Researcher: The target is an ester cyclase from Saccharothrix coeruleofusca: MAQPAVPSIVEGLTAGQREAVEKLYRGVAGEFDLLDEAVTPNWSDIPAAPGQAPGPDGVKPQFAKFHQVFQDVSVTIHEVVGANGRAAVRAEIRASFTGEWMGVVGTGRECVIPIHEFHHFDGDRIATSWHMEDWLGWLRQVGTTGFTIS

The starting nanobody, numbered sequentially along the chain, is: QVQLVESGGGLVQAGGSLRLSCAASGRGVRLADMGWFRQAPGKERESVAAIEWGSGITHYADSVKGRFTISRDNSKNTVYLQMNSLKPEDTAVYYCAAIAVSIDNPNLVRLYWGQGTQVTVSS

This is the structural model for those sequences.
Amino acid sequence: MAQPAVPSIVEGLTAGQREAVEKLYRGVAGEFDLLDEAVTPNWSDIPAAPGQAPGPDGVKPQFAKFHQVFQDVSVTIHEVVGANGRAAVRAEIRASFTGEWMGVVGTGRECVIPIHEFHHFDGDRIATSWHMEDWLGWLRQVGTTGFTIS
Amino acid sequence: QVQLVESGGGLVQAGGSLRLSCAASGRGVRLADMGWFRQAPGKERESVAAIEWGSGITHYADSVKGRFTISRDNSKNTVYLQMNSLKPEDTAVYYCAAIAVSIDNPNLVRLYWGQGTQVTVSS
């Protein structure tokens, strides 16, 4: 019987590293205390937002700001590939867009933000992450400047 | 920062034509999309036409298909809207819009707006 809420991930990761990845994305979804368990105290989140300090204490205000703009946030991990103390993650954020973000004012509609990230571990915690979100695809999805191509 | 400068609006009789232009300027960005929106008095701003800058793929609102044509000049960072067979219902302020991405930080994506140009179609 398939696990209903946890995607099949983990190729080349320890159990602890798997848990760290899962906790990171649950932290993105609003469980901010899990970030203290997922990343190192000096975690490097690249690129950092202006004024973002390293570690979980630096990112929590950024995630809080995100949750002020986006409601009902959920994160789905589609794929994790691990090797040599590293992970590559393909995931997506689903949310209702209600605030103002990147020059667009939300109307409360559901949106999707695909994310691709690389992580390097220190033991069973994430020490460095490189993140890329499809903000262009998101702007085309929610913005008023163009039509989405399917 | 990106600046958008529209031109080409004015007064025209029904059945006539107008051509709008919008030039984008700014350093340290790449254009992703450009397009046109319009807002008639008492109505919400609505999409008219857009072009994806890299691919050249175009999009049109149903109300303007067959009458309006969006085009671009990549060398000038300029988008054009050729408006033919104009109707009084096309009367609105037309806004140029652009999505631009920072060259130095591809996570910095933003929607920019022009100041608008009035198009008035009289019967």
């Amino acid at each position: 019987m398939a696990q209903p809420a946890v995607p099949s991930i983990v190729e080349g990761l320890t159990a602890g590293q798997r848990e760290a990845v899962e906790k990171l994305y649950r932290g993105v979804a609003g469980e901010f205390d899990l970030l203290d368990e997922a990343v190192t105290p000096n975690w490097s989140d690249i690129p950092a937002a202006p004024g973002q300090a390293p570690g979980p204490d630096g990112v929590k205000p950024q995630f809080a700001k995100f949750h002020q703009v986006f409601q009902d946030v959920s994160v789905t991990i589609h794929e994790v590939v691990g090797a040599n103390g590293r992970a590559a993650v393909r995931a997506e954020i689903r949310a209702s867009f209600t605030g103002e973000w990147m020059g667009v004012v939300g109307t409360g509609r559901e949106c999707v933000i695909p994310i691709h990230e690389f992580h390097h571990f220190d033991g069973d915690r994430i020490a460095t992450s490189w993140h890329m979100e499809d903000w262009l695809g998101w702007l085309r999805q929610v913005g008023t400047t163009g039509f989405t191509i399917s | 920062q990106v600046q958008l400068v529209e031109s080409g609006g004015g007064l025209v009789q029904a059945g006539g034509s107008l051509r709008l232009s919008c030039a984008a300027s700014g350093r340290g960005v790449r254009l992703a999309d450009m397009g046109w929106f319009r807002q008639a008095p008492g109505k919400e701003r609505e999409s008219v036409a857009a072009i994806e800058w890299g691919s050249g793929i175009t999009h049109y609102a149903d109300s303007v298909k067959g009458r309006f044509t969006i085009s671009r000049d990549n060398s000038k960072n300029t988008v054009y809207l050729q408006m033919n067979s104009l109707k009084p219902e096309d009367t609105a302020v037309y806004y140029c819009a652009a999505i631009a991405v920072s060259i130095d930080n591809p996570n910095l994506v933003r929607l920019y707006w022009g100041q608008g140009t009035q198009v008035t179609v009289s019967s």

Modeller: The structures are computed, so every effect on binding is a prediction rather than a measurement.

Researcher: What do Ser102Asn and Asn107Gln do in the binder's CDR3?

Modeller: The candidate scores about level with the start, which remains the incumbent. Position 102 makes no lasting contact either way. Asn107 hydrogen-bonds to the target's His131 and Glu133 and rests against Met132. The longer glutamine loses His131 but keeps the other two and adds a bond to the Glu133 backbone, apparently an even trade.

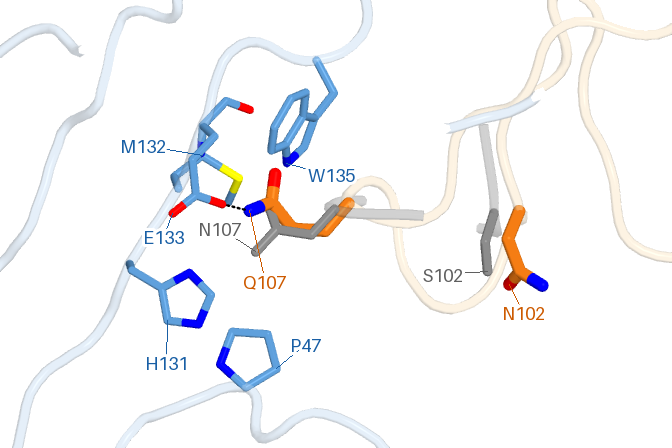
Asn107Gln and Ser102Asn with target His131, Met132 and Glu133, showing old side chains in gray, new ones in orange and target residues in blue. Only one of the repeated predictions is pictured each time, with dashes for its possible hydrogen bonds; some don't hold up in repeat predictions, and the text doesn't count them.

Researcher: How about Pro106Tyr with Val109Ala, also in CDR3?

Modeller: It scores far below the incumbent, with no reliable binding pose. Pro106 only grazes target Met132, while Val109 sits against Trp135 and Leu139 on a target helix. Alanine would cover less of that hydrophobic patch, and replacing proline may loosen the loop.

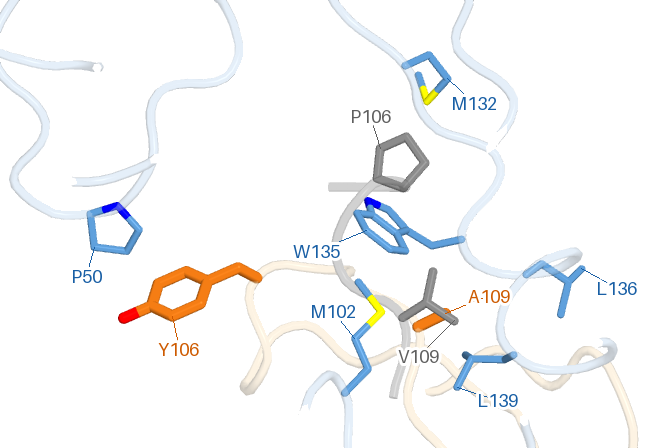
Val109Ala and Pro106Tyr with target Met132, Trp135 and Leu139.

Researcher: And Asp33Glu in CDR1 with Arg110Tyr in CDR3?

Modeller: Predicted affinity is much lower, and the placement becomes uncertain. Asp33 forms a salt bridge with target Arg140, and Arg110 lies along the target loop at Met102 and Gly103. Glutamate keeps the charge but may overreach, while a rigid ring may fit that loop poorly.

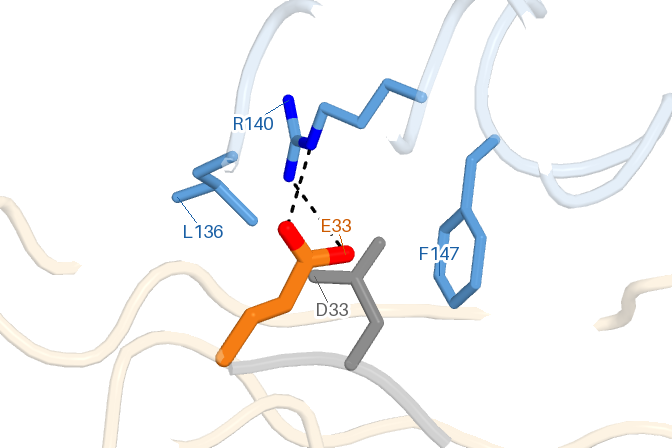
Asp33Glu with target Leu136, Arg140 and Phe147.

Researcher: What about Asp33Gln and Gly35Tyr in CDR1, plus Asn107His?

Modeller: They are computed to be highly unfavorable, leaving no dependable complex. Glutamine removes the charge that pairs with target Arg140, and histidine alters the group bonding to His131 and Glu133. Gly35 has no stable target contact, but a tyrosine there could crowd the binder itself.

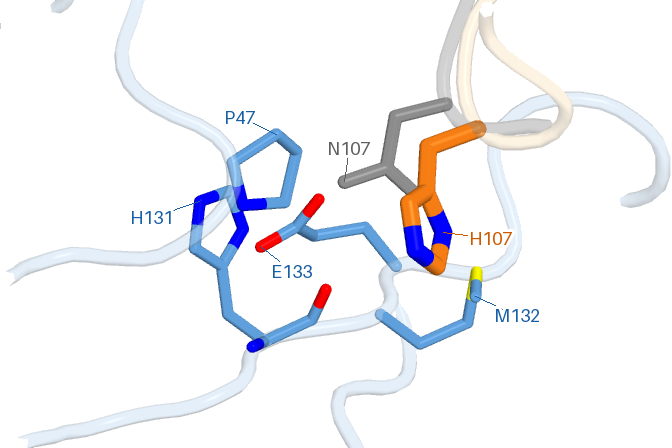
Asn107His, overlaid on the earlier design's pose, with target His131, Met132 and Glu133.

Researcher: Suppose CDR3 takes Ile99Leu, Asn107Glu and Leu111Ile.

Modeller: That candidate is far inferior by the score and has no trustworthy pose. Ile99 meets target Leu136 and Leu139, while Leu111 touches Val104 and shares a backbone hydrogen bond with Met102. Both swaps change the branching at these contacts, and Glu107 could be repelled by target Glu133.

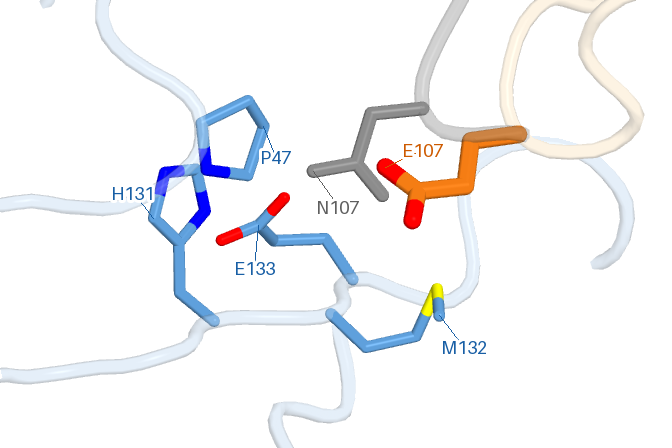
Asn107Glu with target His131, Met132 and Glu133.

Researcher: What happens with Ala32Phe in CDR1, Pro106Phe and Arg110Tyr?

Modeller: They are predicted to weaken binding greatly, and no convincing arrangement emerges. Small Ala32 already touches target Leu136, so a ring may not fit. Aromatics also replace the residues beside target Met132 and Met102, but the individual effects cannot be separated.

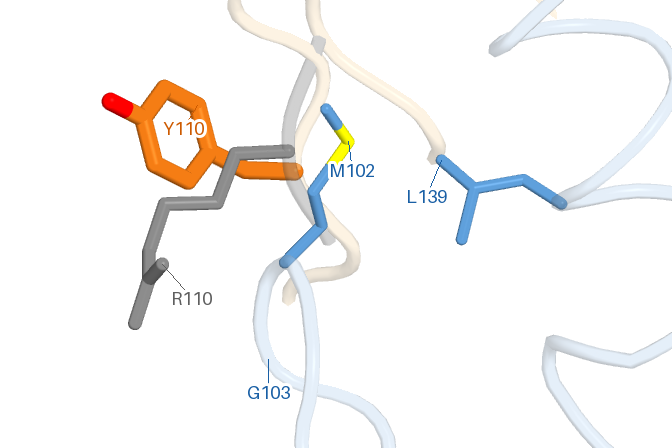
Arg110Tyr with target Met102, Gly103 and Leu139.

Researcher: And Asn107Gln together with Val109Pro and Leu111Met?

Modeller: This scores above the incumbent and replaces it, carrying all three substitutions forward. The pose shifts, and Gln107 gives up the asparagine's hydrogen bonds, merely brushing target Pro47. Pro109 keeps the contacts with target Trp135 and Leu139 and may stiffen CDR3. Met111 retains the Met102 backbone bond and Val104 contact while reaching Gly143.

Elsewhere, binder Ile99 gains target Arg140, binder Leu108 gains Met102, and binder Trp113 bonds to the Gly103 backbone. The benefit may come from this overall reseating.

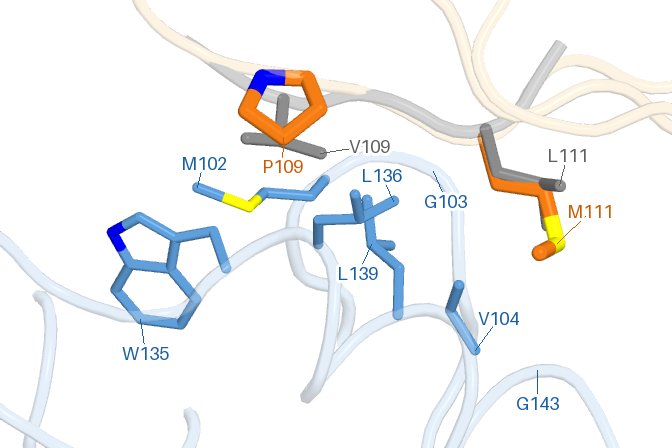
Leu111Met and Val109Pro with target Met102, Val104, Trp135, Leu139 and Gly143.

Researcher: From there, what do Ile99Trp and Arg110Leu do?

Modeller: Predicted affinity is far lower, with no credible pose. Ile99 nestles against target Leu136, Leu139 and Arg140, where tryptophan is plausibly too large. Leucine at 110 lacks arginine's reach and charge beside target Met102 and Gly103.

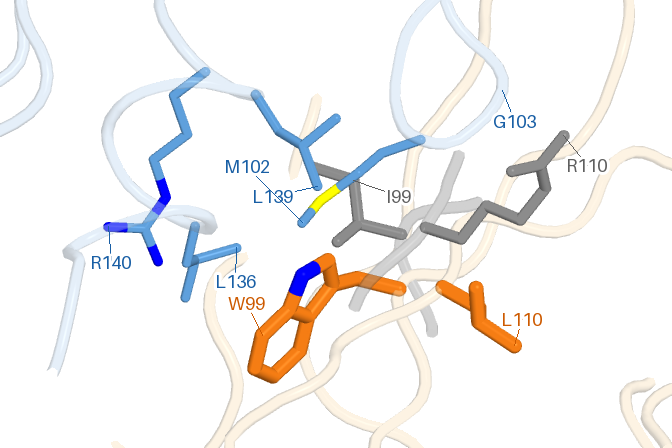
Ile99Trp and Arg110Leu with target Met102, Gly103, Leu136, Leu139 and Arg140.

Researcher: How do Ile99Val, Leu108Val and Arg110Lys compare?

Modeller: The candidate scores far below the incumbent and binds in a shifted position. Val99 keeps target Leu139 and picks up Thr144 but loses Leu136 and Arg140. Val108 only skims target Met102, and Lys110 holds Met102 but loses Gly103. The smaller side chains seem to leave the interface underfilled.

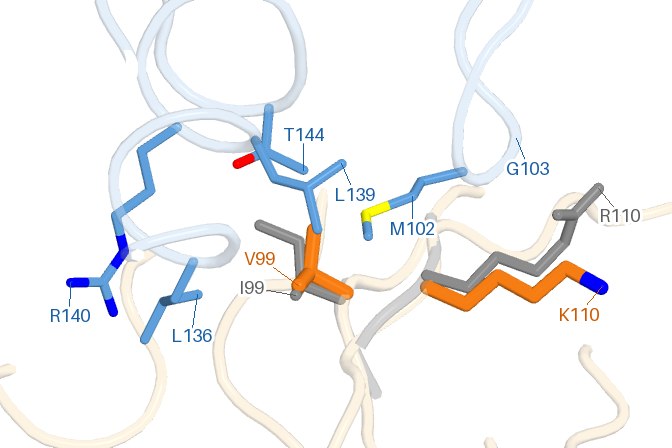
Ile99Val and Arg110Lys with target Met102, Gly103, Leu136, Leu139 and Thr144.

Researcher: What about Asp33Asn with Leu108Val?

Modeller: The pair is computed to be very unfavorable, and its docking is unresolved. Asparagine resembles aspartate in shape but cannot form the salt bridge to target Arg140. Valine also shortens the side chain that meets target Met102, so either could be responsible.

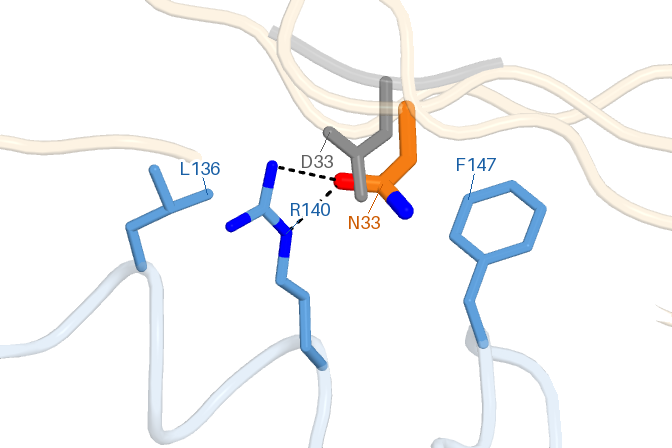
Asp33Asn with target Leu136, Arg140 and Phe147.

Researcher: And Val29Leu in CDR1 with Glu52Gln in CDR2?

Modeller: This is superior by the score and becomes the incumbent, with both substitutions kept. Position 29 has no persistent target contact before or after. Gln52 leans on target Arg140 as the glutamate did, and binder Met111 loses target Gly143. These contacts do not explain the gain, although Glu52 made no salt bridge, so its charge may have been dispensable.

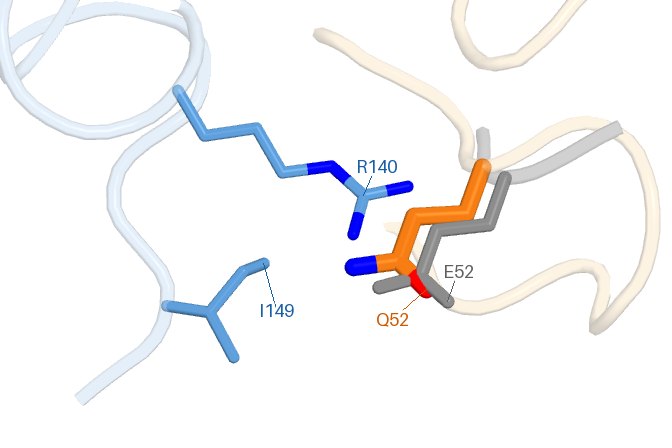
Glu52Gln with target Arg140 and Ile149.

Researcher: What if Gln52Glu and Met111Leu restore the original residues, alongside Gly54Ser in CDR2?

Modeller: That is predicted to weaken binding sharply. Glu52 hardly reaches target Arg140, and position 54 stays off the interface. In the incumbent, Met111 touches target Gly103, Val104 and Phe147. Leucine keeps the Met102 backbone bond but loses Gly103. Binder Trp113 also loses its bond to Gly103, and Pro109 its contact with target Leu136, suggesting that flexible methionine helps seat the loop.

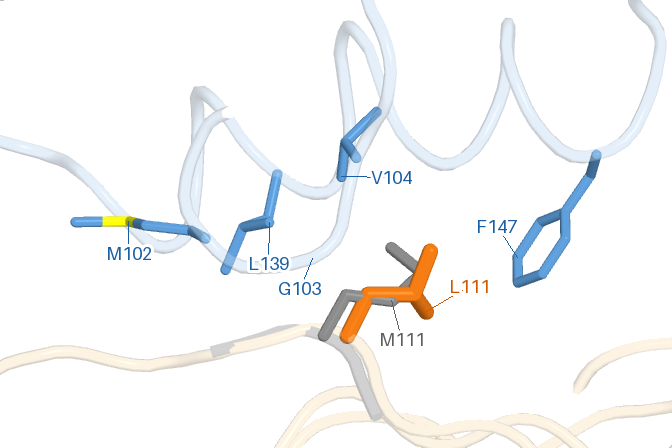
Met111Leu with target Met102, Gly103, Val104 and Phe147.

Researcher: How do Asp33Asn, Leu108Ile and Arg110Asn fare?

Modeller: They score far below the incumbent, without a reliable placement. The charge facing target Arg140 is gone again. Isoleucine reshapes the residue now touching target Met102 and Trp135, and asparagine may be too short to follow Met102 and Gly103.

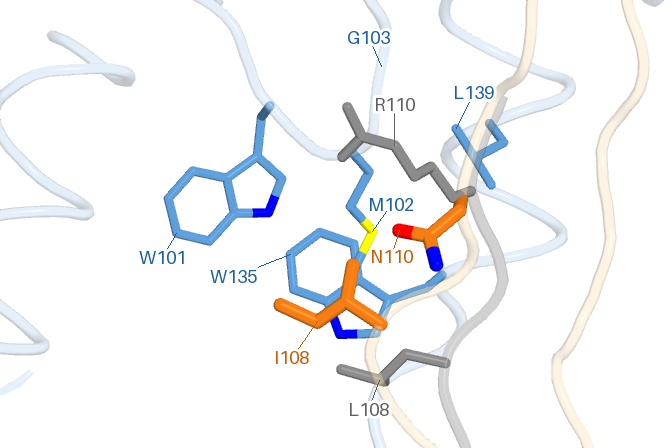
Leu108Ile and Arg110Asn, overlaid on the earlier design's pose, with target Met102, Gly103 and Trp135.

Researcher: And Met34Val in CDR1 with Gln52Phe?

Modeller: Predicted affinity is much lower, and the complex is poorly defined. Phenylalanine puts a bulky nonpolar ring where glutamine meets target Arg140. Met34 makes no sustained target contact, but this position usually points into a nanobody's core, so valine could disturb CDR1.

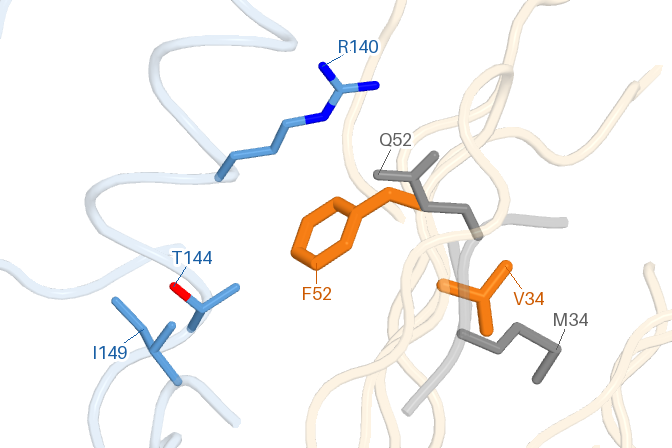
Gln52Phe and Met34Val with target Arg140, Thr144 and Ile149.

Researcher: What comes of Gln52Glu, Pro109Val and Arg110Lys?

Modeller: The candidate is inferior by the score. The pose moves, and Glu52 no longer contacts target Arg140. Val109 keeps target Trp135 and Leu139 but loses proline's contact with Leu136, while Lys110 preserves both of arginine's contacts. Binder Gln107 gains target Met132 as Leu108 loses Met102. Thinner coverage of the helix may be part of the cost.

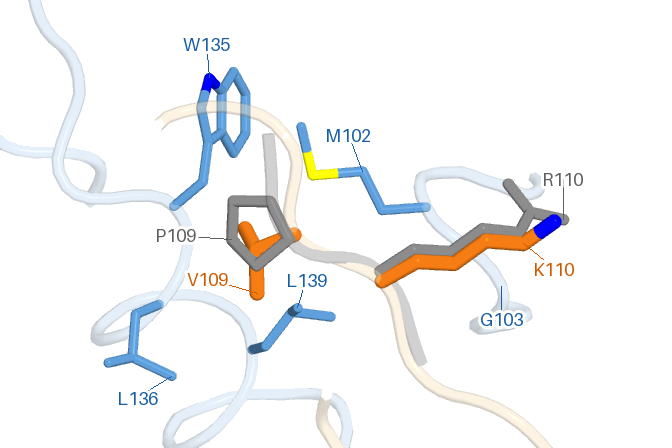
Pro109Val and Arg110Lys with target Met102, Gly103, Trp135, Leu136 and Leu139.

Researcher: How about Trp53Val in CDR2 with Leu108Phe?

Modeller: These are predicted to strengthen binding, and both enter the new incumbent. Neither residue at 53 holds a target contact. Phe108 keeps target Trp135 and trades Met102 for Pro47, both good partners for an aromatic ring. Binder Gln107 now touches target Met132 and bonds to the His131 backbone. Phenylalanine is the more visible explanation, but its effect is not isolated.

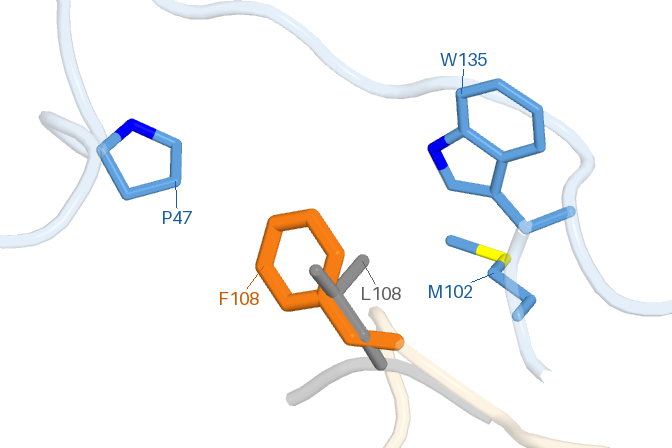
Leu108Phe with target Pro47, Met102 and Trp135.

Researcher: And Ile99Tyr with Phe108Tyr?

Modeller: They are computed to be strongly unfavorable, with no dependable pose. Tyrosine may overfill Ile99's place against target Leu136 and Leu139. At 108 it adds a hydroxyl that could lack a partner near target Pro47 and Trp135.

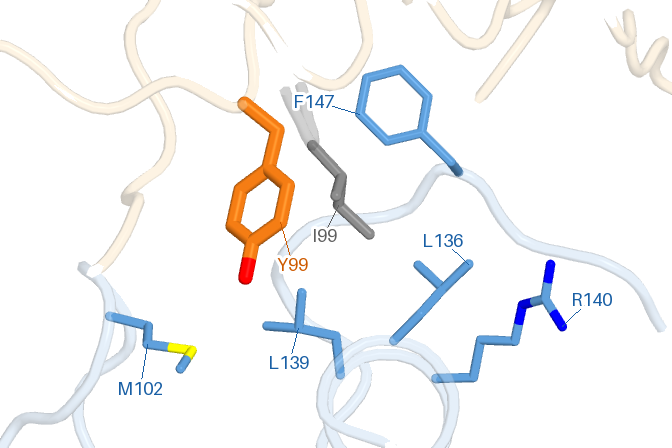
Ile99Tyr with target Leu136, Leu139 and Arg140.

Researcher: Which design comes out best overall?

Modeller: The one carrying Val29Leu, Glu52Gln, Trp53Val, Asn107Gln, Leu108Phe, Val109Pro and Leu111Met. It scores far above the start, and its interface is predicted with confidence: QVQLVESGGGLVQAGGSLRLSCAASGRGLRLADMGWFRQAPGKERESVAAIQVGSGITHYADSVKGRFTISRDNSKNTVYLQMNSLKPEDTAVYYCAAIAVSIDNPQFPRMYWGQGTQVTVSS

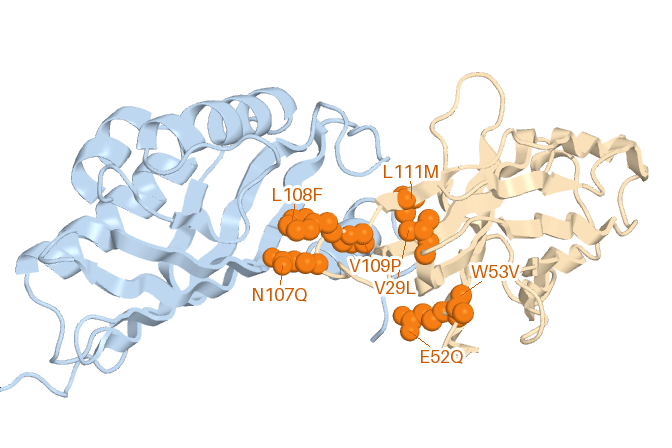
The final complex, with the target in pale blue, the binder in pale orange and side chains that differ from the start as orange spheres.

Researcher: What does this target want from a binder?

Modeller: The predictions favor close hydrophobic coverage of the target helix at Trp135, Leu136 and Leu139. The binder supplies a mid-sized Ile99, a compact Pro109 and an aromatic Phe108, which also reaches target Pro47. Beside the helix, target Arg140 is best met by the short, acidic Asp33 and neutral Gln52.

The target loop from Met102 to Val104 suits the long side chains of binder Arg110 and Met111, with backbone hydrogen bonds through Met111 and Trp113. Binder Gln107 offers an amide to the backbone of target His131. Around these, binder Phe37, Ser47, Ala50 and His59 engage the target loop from Gly143 to Thr148, and binder Glu44 forms a salt bridge with target Arg109.

The predictions disfavor replacing binder Asp33, Ile99 or Arg110, putting aromatics at 52 or 106, and using valine or isoleucine at 108. Since those substitutions always came with others, the evidence against any single one is indirect.